# Reading an Interface Through Its Mutations: A Minibinder on a DUF493 Domain

The most distinctive residue of this site is a lysine on one of the target's strands. Its side chain carries a positive charge, yet the starting binder met it mainly with its own backbone, at three positions close together. Around the lysine lie a helix rich in aromatic rings, a polar loop and a greasy chain end.

The target is a DUF493 domain-containing protein from Flavobacteriales, and the sequence shown may be one domain of it. The binder is a 77-residue minibinder of three helices. No affinity was measured for any design here: structures and binding outcomes alike are computed predictions.

Target sequence: MTSSQNSEEFYQRFLEKLKISHSWPGMYMFKFIMPTNSSYVDELILIFKDFDINISKKYSSNRKFLSISINIRLDLPEEVIKLYKKTRHFKGLIRL

Starting binder sequence: SEEDVDELLELALAGSSKEEIIFQAEPAAARAAARYGPAAVTFGRGGELEVEPTRTVSEAEARRALRDILRFILENQ

Co-folded model of the target and the binder:
């Protein structure tokens, strides 16, 4: 079980890396992986509804897993972290 | 199972450039450590991507690290 302090340290390091690795404003790609029959797929996508996005879905070869790639135009790297935090409650979701 | 890990890696790499694969490996390790504890950090090949952020990482090293991280996440969900 992670503490909130460990999570905040992770997000601060991630923010610093985002500033170096990407241009802002600019494009970022979220890649989410989950079991194919996860009940929350529509809810996950809904988090991004107010943004300029392009969504791709791909199933693994044995169709046990689904990836959802969301290419999104964002003004600030902090927005990436806000969006990741909104996905914390989805069970079984792998956030890459 | 290792088959599941192979499937997860397949998806993680799909449509990704060499640069994207390398970018993803260190944050994935850090997210695993934040979610599942410090064991996740030391598990993925000694945490090499996480402990040496300025070190140049080959695509092969990033793929291997990502595979190990995905195995850890799957085993500890």
């Amino acid at each position: 079980m992670t503490s909130s302090q460990n999570s905040e340290e992770f997000y601060q390091r991630f923010l610093e890396k985002l500033k170096i690795s990407h241009s802002w404003p600019g494009m970022y790609m979220f890649k989410f992986i989950m079991p194919t029959n996860s009940s929350y797929v529509d809810e996950l996508i809904l988090i991004f509804k107010d943004f300029d996005i392009n969504i791709s879905k791909k199933y693994s070869s044995n169709r046990k897993f689904l990836s959802i790639s969301i290419n999104i135009r964002l003004d600030l790297p902090e927005e990436v972290i806000k969006l990741y935090k909104k996905t914390r409650h989805f069970k079984g979701l792998i956030r890459l | 199972s290792e088959e599941d890990v192979d499937e997860l890696l397949e998806l993680a790499l799909a449509g990704s450039s060499k640069e994207e694969i390398i970018f993803q490996a260190e944050p994935a390790a850090a997210r695993a450590a934040a979610r599942y504890g410090p064991a996740a950090v030391t598990f993925g090949r000694g945490g090499e991507l996480e402990v040496e952020p300025t070190r140049t990482v080959s695509e092969a090293e990033a793929r291997r690290a990502l595979r190990d991280i995905l195995r850890f996440i799957l085993e500890n969900q």

The lysine is the target's K31. In the starting model, the backbones of binder residues L11, A12 and A14 hydrogen-bonded to it. L11, on helix 1, also reached into a pocket lined by the target's I33, Y59, F65 and L66. Further along helix 1, D4 and E7 met the target's 60–65 loop. Helix 2 ran beside the target's F10, F14 and K17, and helix 3 added L70 and I73 against I94. Each design below was compared with the incumbent, the best design up to that point.

## E20->V, A34->S

Both positions are on the binder's helix 2. E20 only grazed the target's M29, while A34 rested against the ring of F10. With both mutations, the binder's engagement with the target was predicted to be preserved, so the incumbent stayed. Neither V20 nor S34 held a lasting contact, and the binder settled differently, with E26 losing its salt bridge to the target's K17. The contacts alone do not explain why so much rearrangement cost so little.

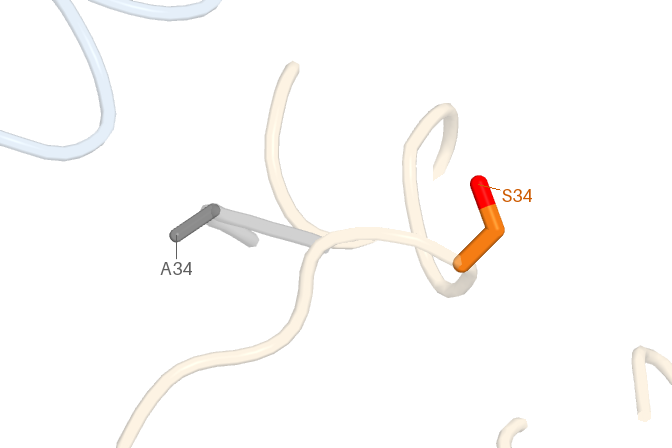
Close-up of A34->S with the old binder laid onto the new pose, old side chain gray and new one orange; target residues would be blue, but none is close enough to be drawn. Each close-up shows one of several predicted models, with close polar atoms joined by dashes; only those that persist from model to model count as bonds in the text.

## E7->Q, A34->R

E7, on helix 1, hydrogen-bonded to the target's S60 and to the backbone of S61 and N62, and lay against F65. A34 again sat on F10. The computed effect of the pair on binding was neutral, and the incumbent stayed. Q7 kept every one of E7's contacts, probably because an amide of similar size can still hydrogen-bond to this polar loop. R34 stayed on F10 and added a hydrogen bond to the target's S7, while the binder's R31 lost one to the backbone of L96.

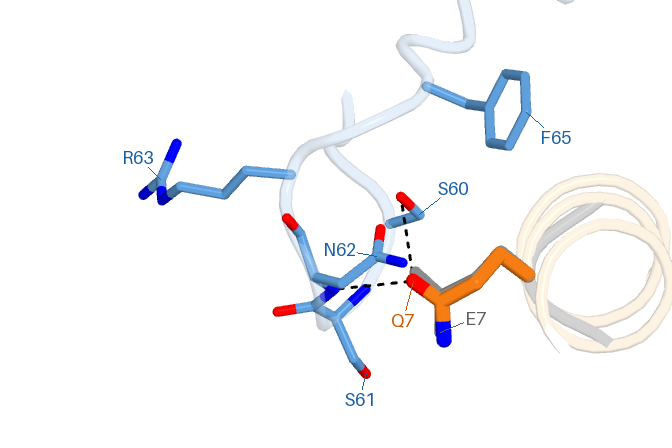
Close-up of E7->Q beside the target's S60, S61, N62, R63 and F65.

## E7->Q, E10->D

The same change at position 7 was now paired with one a helical turn later. E10 touched the target's S60 and S61 and hydrogen-bonded to S61, including its backbone. The double variant: no gain, no loss, by prediction, and it was not carried forward. Q7 held the loop and gained a hydrogen bond to S61. D10 lost its contacts altogether, plausibly because its side chain is shorter. The loop seems able to spare them while position 7 holds on.

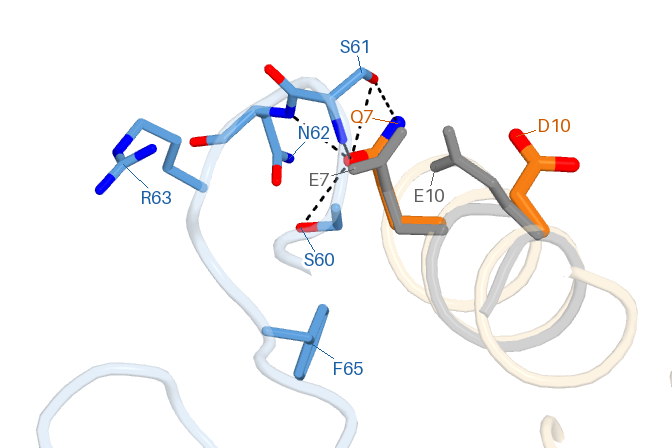
Close-up of E7->Q and E10->D, with the target's S60, S61, N62, R63 and F65.

## L11->S, L70->V

L11 filled the greasy pocket between the target's I33, Y59, F65 and L66, and its backbone hydrogen-bonded to K31. L70, on helix 3, lay against I94. Bearing both substitutions, the binder was predicted to bind the target far less strongly, and the incumbent stayed. The model no longer placed the binder reliably, so no new contacts can be read from it. Serine is small and polar, a poor filling for a greasy pocket, though the pairing leaves L70->V a possible share of the blame.

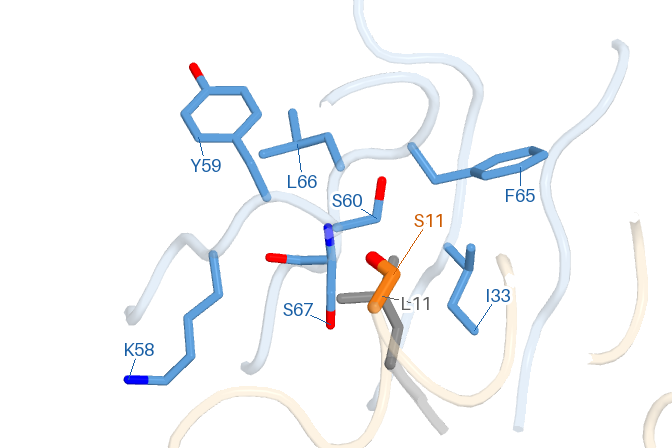
Close-up of L11->S, with the target's I33, K58, Y59, S60, F65, L66 and S67.

## L11->V, E50->I

Position 11 came up again, this time with another aliphatic side chain. Its partner, E50, sits in a loop and had no lasting contact with the target. The variant's predicted binding ran parallel to the incumbent's, and neither mutation was kept. V11 still touched the target's I33, S60 and S67, but its backbone now hydrogen-bonded to S67 rather than K31. I50 touched nothing. Valine is smaller than leucine but just as greasy, which may be why the pocket accepted it.

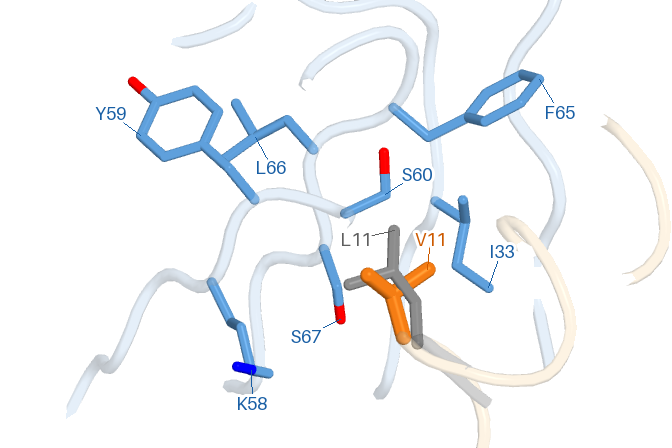
Close-up of L11->V, with the target's I33, K58, Y59, S60, F65, L66 and S67.

## E7->Q, E19->K

E7 made its usual contacts with the target's 60–65 loop. E19, near the start of helix 2, had no steady partner. On predicted binding, variant against incumbent: a plain advantage to the variant. Both mutations were carried forward.

Q7 kept its hydrogen bonds to the loop. K19 now lay along the target's M29 and K31, and the whole binder shifted. Two lysines side by side should repel, so the gain may owe more to the long carbon chain of K19 than to its charge. E7->Q had brought no change in two earlier pairings, which hints at K19, but it was never tested alone.

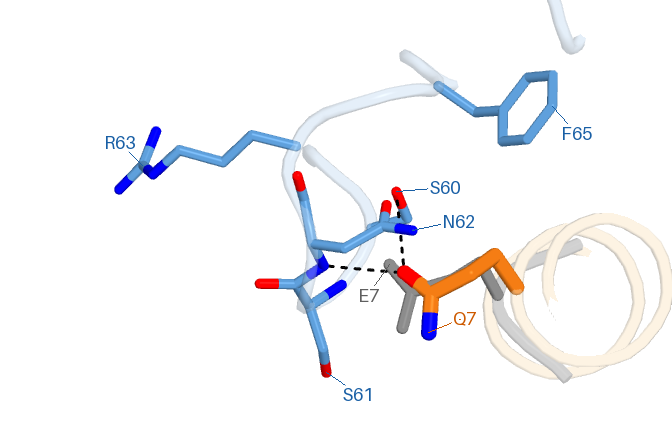
Close-up of E7->Q, with the target's S60, S61, N62, R63 and F65.

## Q24->T, A34->Q

In the new incumbent, Q24 on helix 2 lay against the target's R95, and A34 no longer had a steady contact. If the binder took on both mutations, its engagement with the target would likely be preserved, the prediction said, and the incumbent stayed. T24 still met R95 and added a hydrogen bond to it, while Q34 found no partner. One extra hydrogen bond at the rim apparently counted for little.

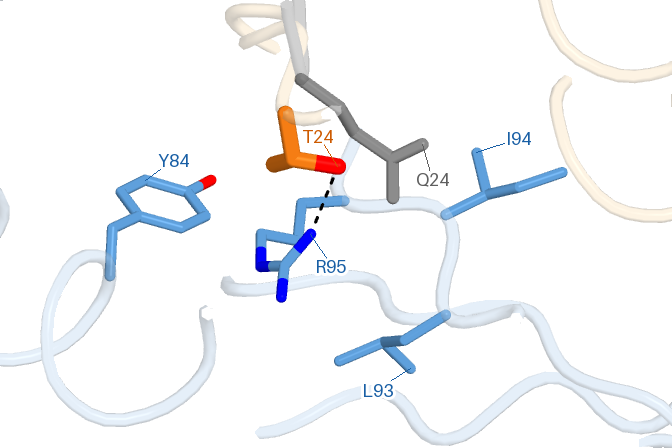
Close-up of Q24->T, with the target's Y84, L93, I94 and R95.

## Q24->Y, R45->L

Q24 was still resting on the target's R95; R45, in a loop, was clear of the target. The predicted effect of the pair on binding was neutral, and neither was kept. The binder moved, Y24 settled against the target's L96 instead of R95, and K19 came away from K31. L45 stayed clear. A new aromatic contact and a lost lysine contact may roughly have cancelled.

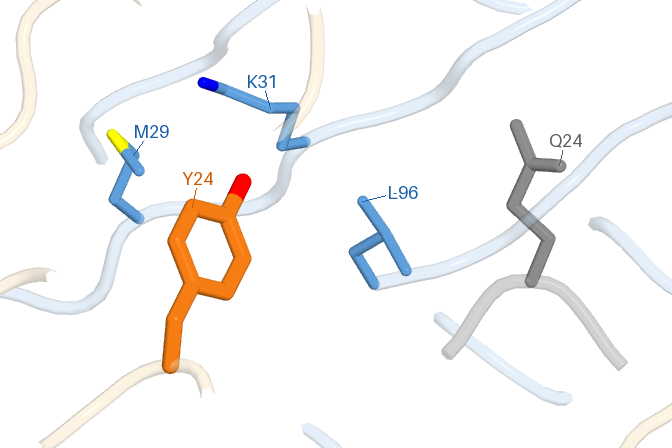
Close-up of Q24->Y with the old binder laid onto the new pose, and the target's M29, K31 and L96.

## E26->Y, E48->Q

E26, on helix 2, had lost its salt bridge to the target's K17 when the incumbent changed, and E48, in a loop, touched nothing. This variant: no gain, no loss, as far as the prediction goes, and the incumbent stayed. Y26 did reach K17, and the neighbouring F23 picked up the target's L18, S21 and H22. Against that, K19 lost K31. Q48 remained idle. Contacts were traded rather than simply added, which fits the flat result.

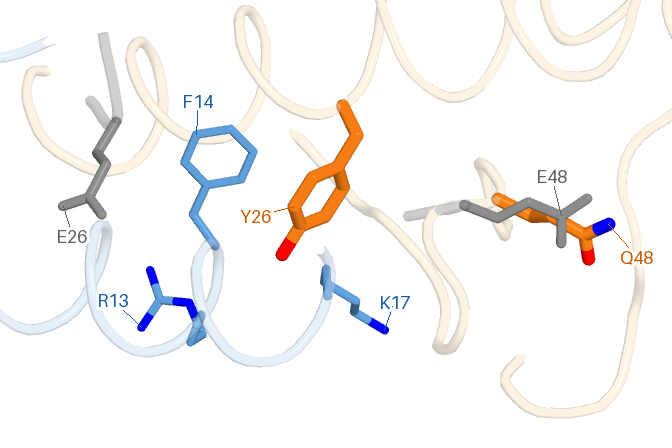
Close-up of E26->Y and E48->Q with the old binder laid onto the new pose, and the target's R13, F14 and K17.

## E20->F, E26->S

E20 made only passing contact with a cluster of target residues: F14, L18, H22, Y28 and L96. E26 had no partner. Bearing both substitutions, the binder was predicted to bind the target with about unchanged strength, so neither was adopted. Despite the aromatic company nearby, F20 found no steady contact, and nor did S26. The binder shifted and K19 left K31. Replacing side chains that did little with others that did little may explain the tie.

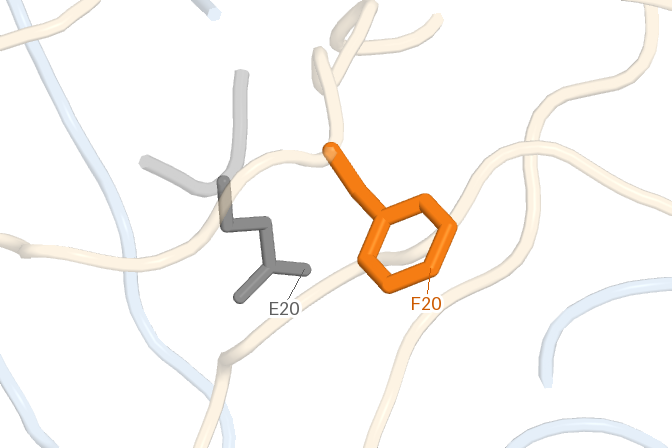
Close-up of E20->F with the old binder laid onto the new pose; no target residue is close enough to be drawn.

## E3->Q, E48->R

E3, at the start of helix 1, hydrogen-bonded to the target's N62, and E48 was idle. The variant's predicted binding matched the running best, which stayed in place. Q3 merely brushed N62, but the binder's Q7 gained a hydrogen bond to S61, a likely compensation within the same loop. R48 made no lasting contact.

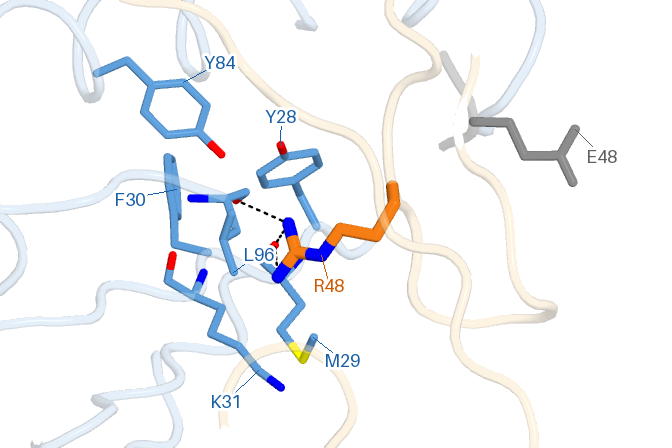
Close-up of E48->R with the old binder laid onto the new pose, and the target's Y28, M29, F30, K31, Y84 and L96.

## I22->E, L49->E

I22, on helix 2, sat against the target's F14, Y84 and L96, a wholly greasy setting. L49, in a loop, had no steady contact. Variant against incumbent on predicted binding: a plain advantage to the incumbent, which stayed. E22 lost all three partners and E49 gained none. A charged side chain is poorly suited to two aromatic rings and a leucine, so I22->E is the likelier culprit, although the two were not separated.

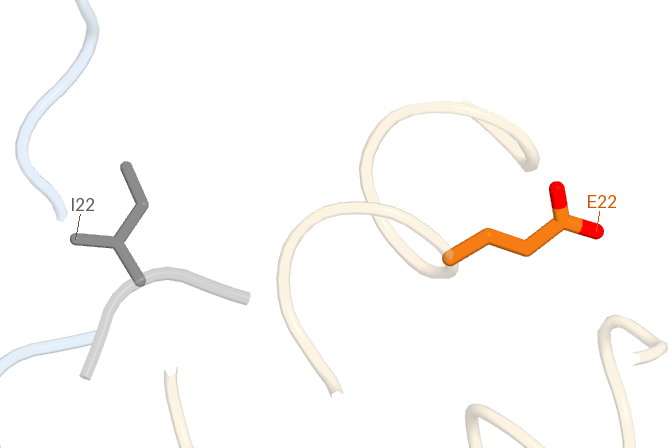
Close-up of I22->E with the old binder laid onto the new pose; no target residue is close enough to be drawn.

## E20->R, P27->T

E20 still made only passing contact with the cluster around the target's F14 and L96. P27, a turn or two further along helix 2, had no steady partner. With these two mutations, the binder's engagement with the target was predicted to be greatly enhanced, and both were carried forward.

R20 hydrogen-bonded to the backbone of the target's M29 and L96 and lay against M29. T27 touched F14, F23 gained F14 and S21, and S16 hydrogen-bonded to K31, though K19 lost that lysine. Arginine's length and hydrogen-bonding capacity plausibly matter here, since neither valine nor phenylalanine had found a hold at position 20. How much T27 contributed is unknown.

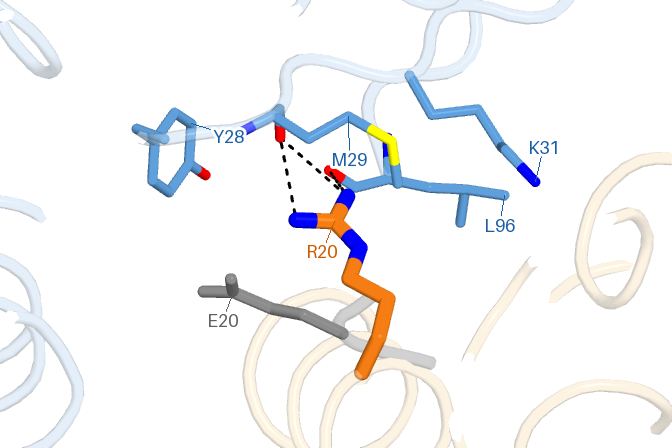
Close-up of E20->R with the old binder laid onto the new pose, and the target's Y28, M29, K31 and L96.

## V5->A, A14->D

V5, on helix 1, had no lasting contact. A14, in the loop after that helix, lay against the target's K58, and its backbone hydrogen-bonded to K31. The predicted effect on binding was neutral, and the incumbent stayed. D14 kept both contacts and added a salt bridge to K58, as opposite charges would suggest. Yet A12 and S16 lost their hydrogen bonds to K31, which may have offset it. A5 was as idle as V5.

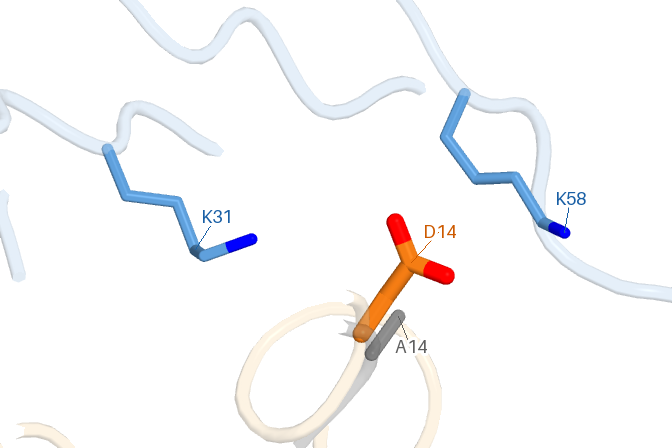
Close-up of A14->D, with the target's K31 and K58.

## S16->M, Q24->T

S16, in the same loop, hydrogen-bonded to the target's K31, and Q24 now rested against L96. The variant: no gain, no loss, by prediction, and nothing was carried forward. M16 swapped the hydrogen bond for greasy contact with M29 and K31, and T24 stayed on L96. Elsewhere, E3 and Q7 lost hydrogen bonds to N62 and S60. The exchange looks roughly even.

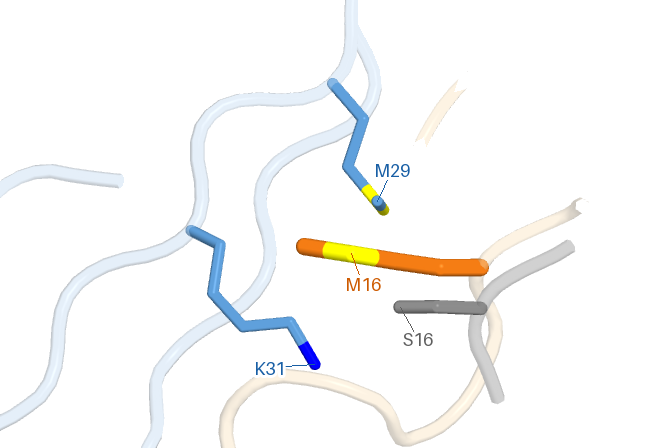
Close-up of S16->M, with the target's M29 and K31.

## A12->D, E50->D

A12, near the end of helix 1, offered K31 a backbone hydrogen bond, and loop residue E50 did the same for the target's K17. Bearing both substitutions, the binder was predicted to bind the target far less strongly, and the incumbent stayed. Both backbone hydrogen bonds survived, and D12 even touched L96. But S16 lost K31, E10 lost its contact with S61, and Q24 lost L96. A larger, charged side chain at a tight spot could have disturbed its neighbours, but the contacts do not account for so large a drop.

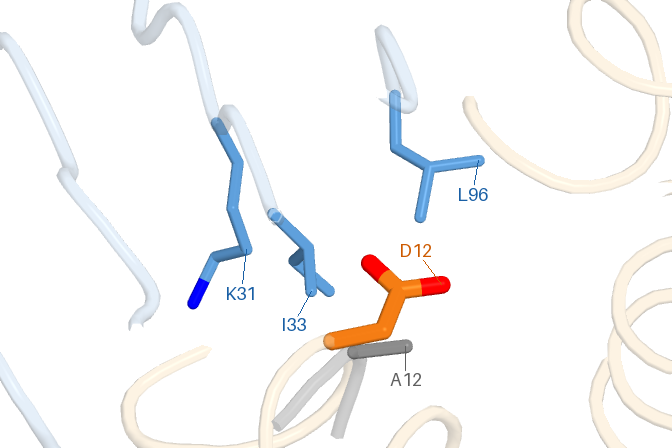
Close-up of A12->D, with the target's K31, I33 and L96.

## E26->L, L49->W

In this incumbent E26 again formed a salt bridge with the target's K17, and L49 lay against R13, F14 and K17. The variant's predicted binding fell far short of the running best, which stayed. L26 and W49 both ended without steady contact, and R20 lost its hydrogen bond to the backbone of L96. Leucine cannot pair with a lysine's charge, and tryptophan may be too bulky for the loop's place. Which loss mattered more cannot be told.

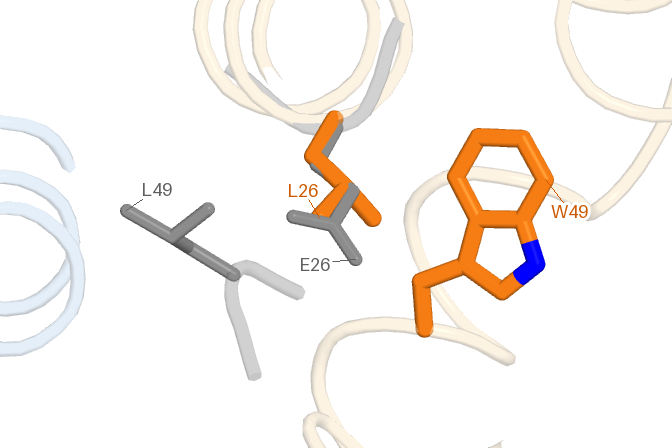
Close-up of L49->W and E26->L with the old binder laid onto the new pose; no target residue is close enough to be drawn.

## A14->D, Q24->T

Two earlier mutations met in one design. A14 touched the target's K58 and offered K31 a backbone hydrogen bond, and Q24 lay against L96. Variant against incumbent on predicted binding: about a tie, and the incumbent stayed. D14 again formed a salt bridge with K58, T24 stayed on L96, and A12 and S16 again lost K31. The same trade at K31 may again have cancelled the new charge pair.

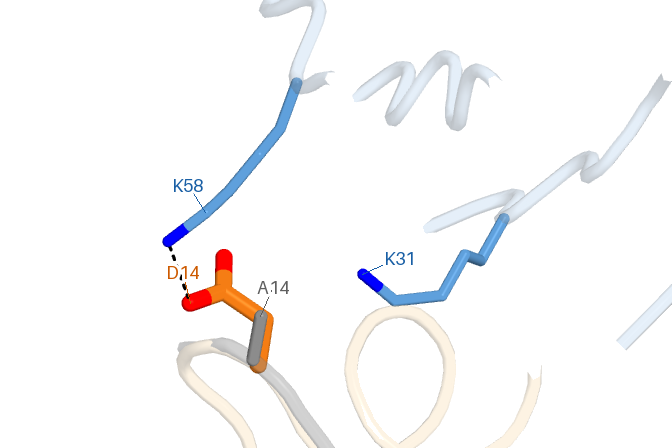
Close-up of A14->D, with the target's K31 and K58.

## L13->S, R31->E

L13, on helix 1, only skimmed the target's K31. R31, on helix 2, lay across F10 and R95. With both mutations, engagement with the target was predicted to be impaired, a plain loss, and the incumbent stayed. S13 touched nothing. E31 kept F10, reached Y84 and formed a salt bridge with R95, which looks favourable on paper. S16 did lose K31, but the contacts do not really explain the decline.

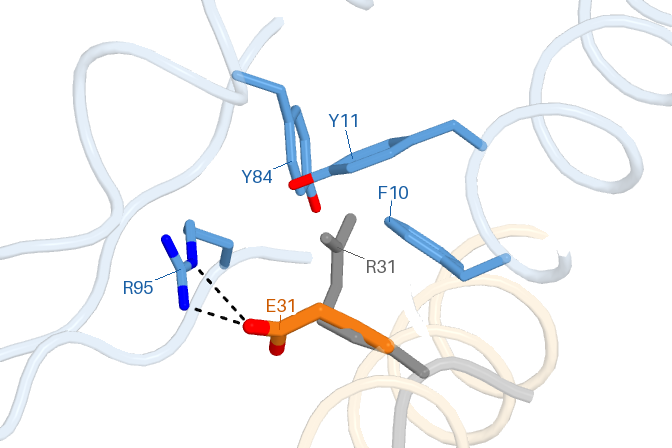
Close-up of R31->E, with the target's F10, Y11, Y84 and R95.

## The final design

The best design carries four mutations from the start, E7->Q, E19->K, E20->R and P27->T, and its predicted binding is far better than the starting binder's.

Final binder sequence: SEEDVDQLLELALAGSSKKRIIFQAETAAARAAARYGPAAVTFGRGGELEVEPTRTVSEAEARRALRDILRFILENQ

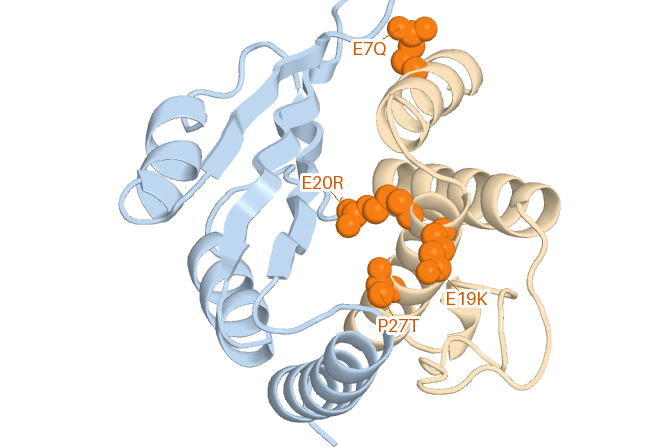
The whole final complex, target pale blue and binder pale orange, with the side chains that differ from the start as orange spheres.

## What this target wants from a binder

The predictions favor a greasy core. Position 11 wants an aliphatic side chain for the pocket around the target's I33, F65 and L66: valine was tolerated, while serine, paired with L70->V, came with a collapse. Position 22 likewise appears to want a greasy residue facing F14, Y84 and L96, and a charge there is best avoided.

Around K31, the binder's backbone does much of the work. Position 12 seems best left small, since aspartate there, with E50->D alongside, went with a large loss. Position 14 is more forgiving: aspartate paired with K58 but brought no predicted gain.

On helix 2, position 20 favors a long side chain able to hydrogen-bond to the target's backbone at M29 and L96. Arginine did so, in company with T27. Lysine at 19 came in with a gain, but its contact with K31 did not last into the final model, so its role is uncertain. Where glutamate 26 reaches K17 and leucine 49 covers R13 and F14, the safer course is not to disturb both together. Arginine 31 is also best kept, with the caveat that its replacement was tested only alongside L13->S.

The polar 60–65 loop asks for hydrogen-bonding side chains at position 7, where glutamate and glutamine served about equally. Positions 3, 16, 24 and 34 tolerated every change tried, so they offer freedom but little sign of gain. The wider lesson is that a new contact helps only if it does not cost others: several variants here gained a salt bridge or a ring contact and were predicted to bind no better.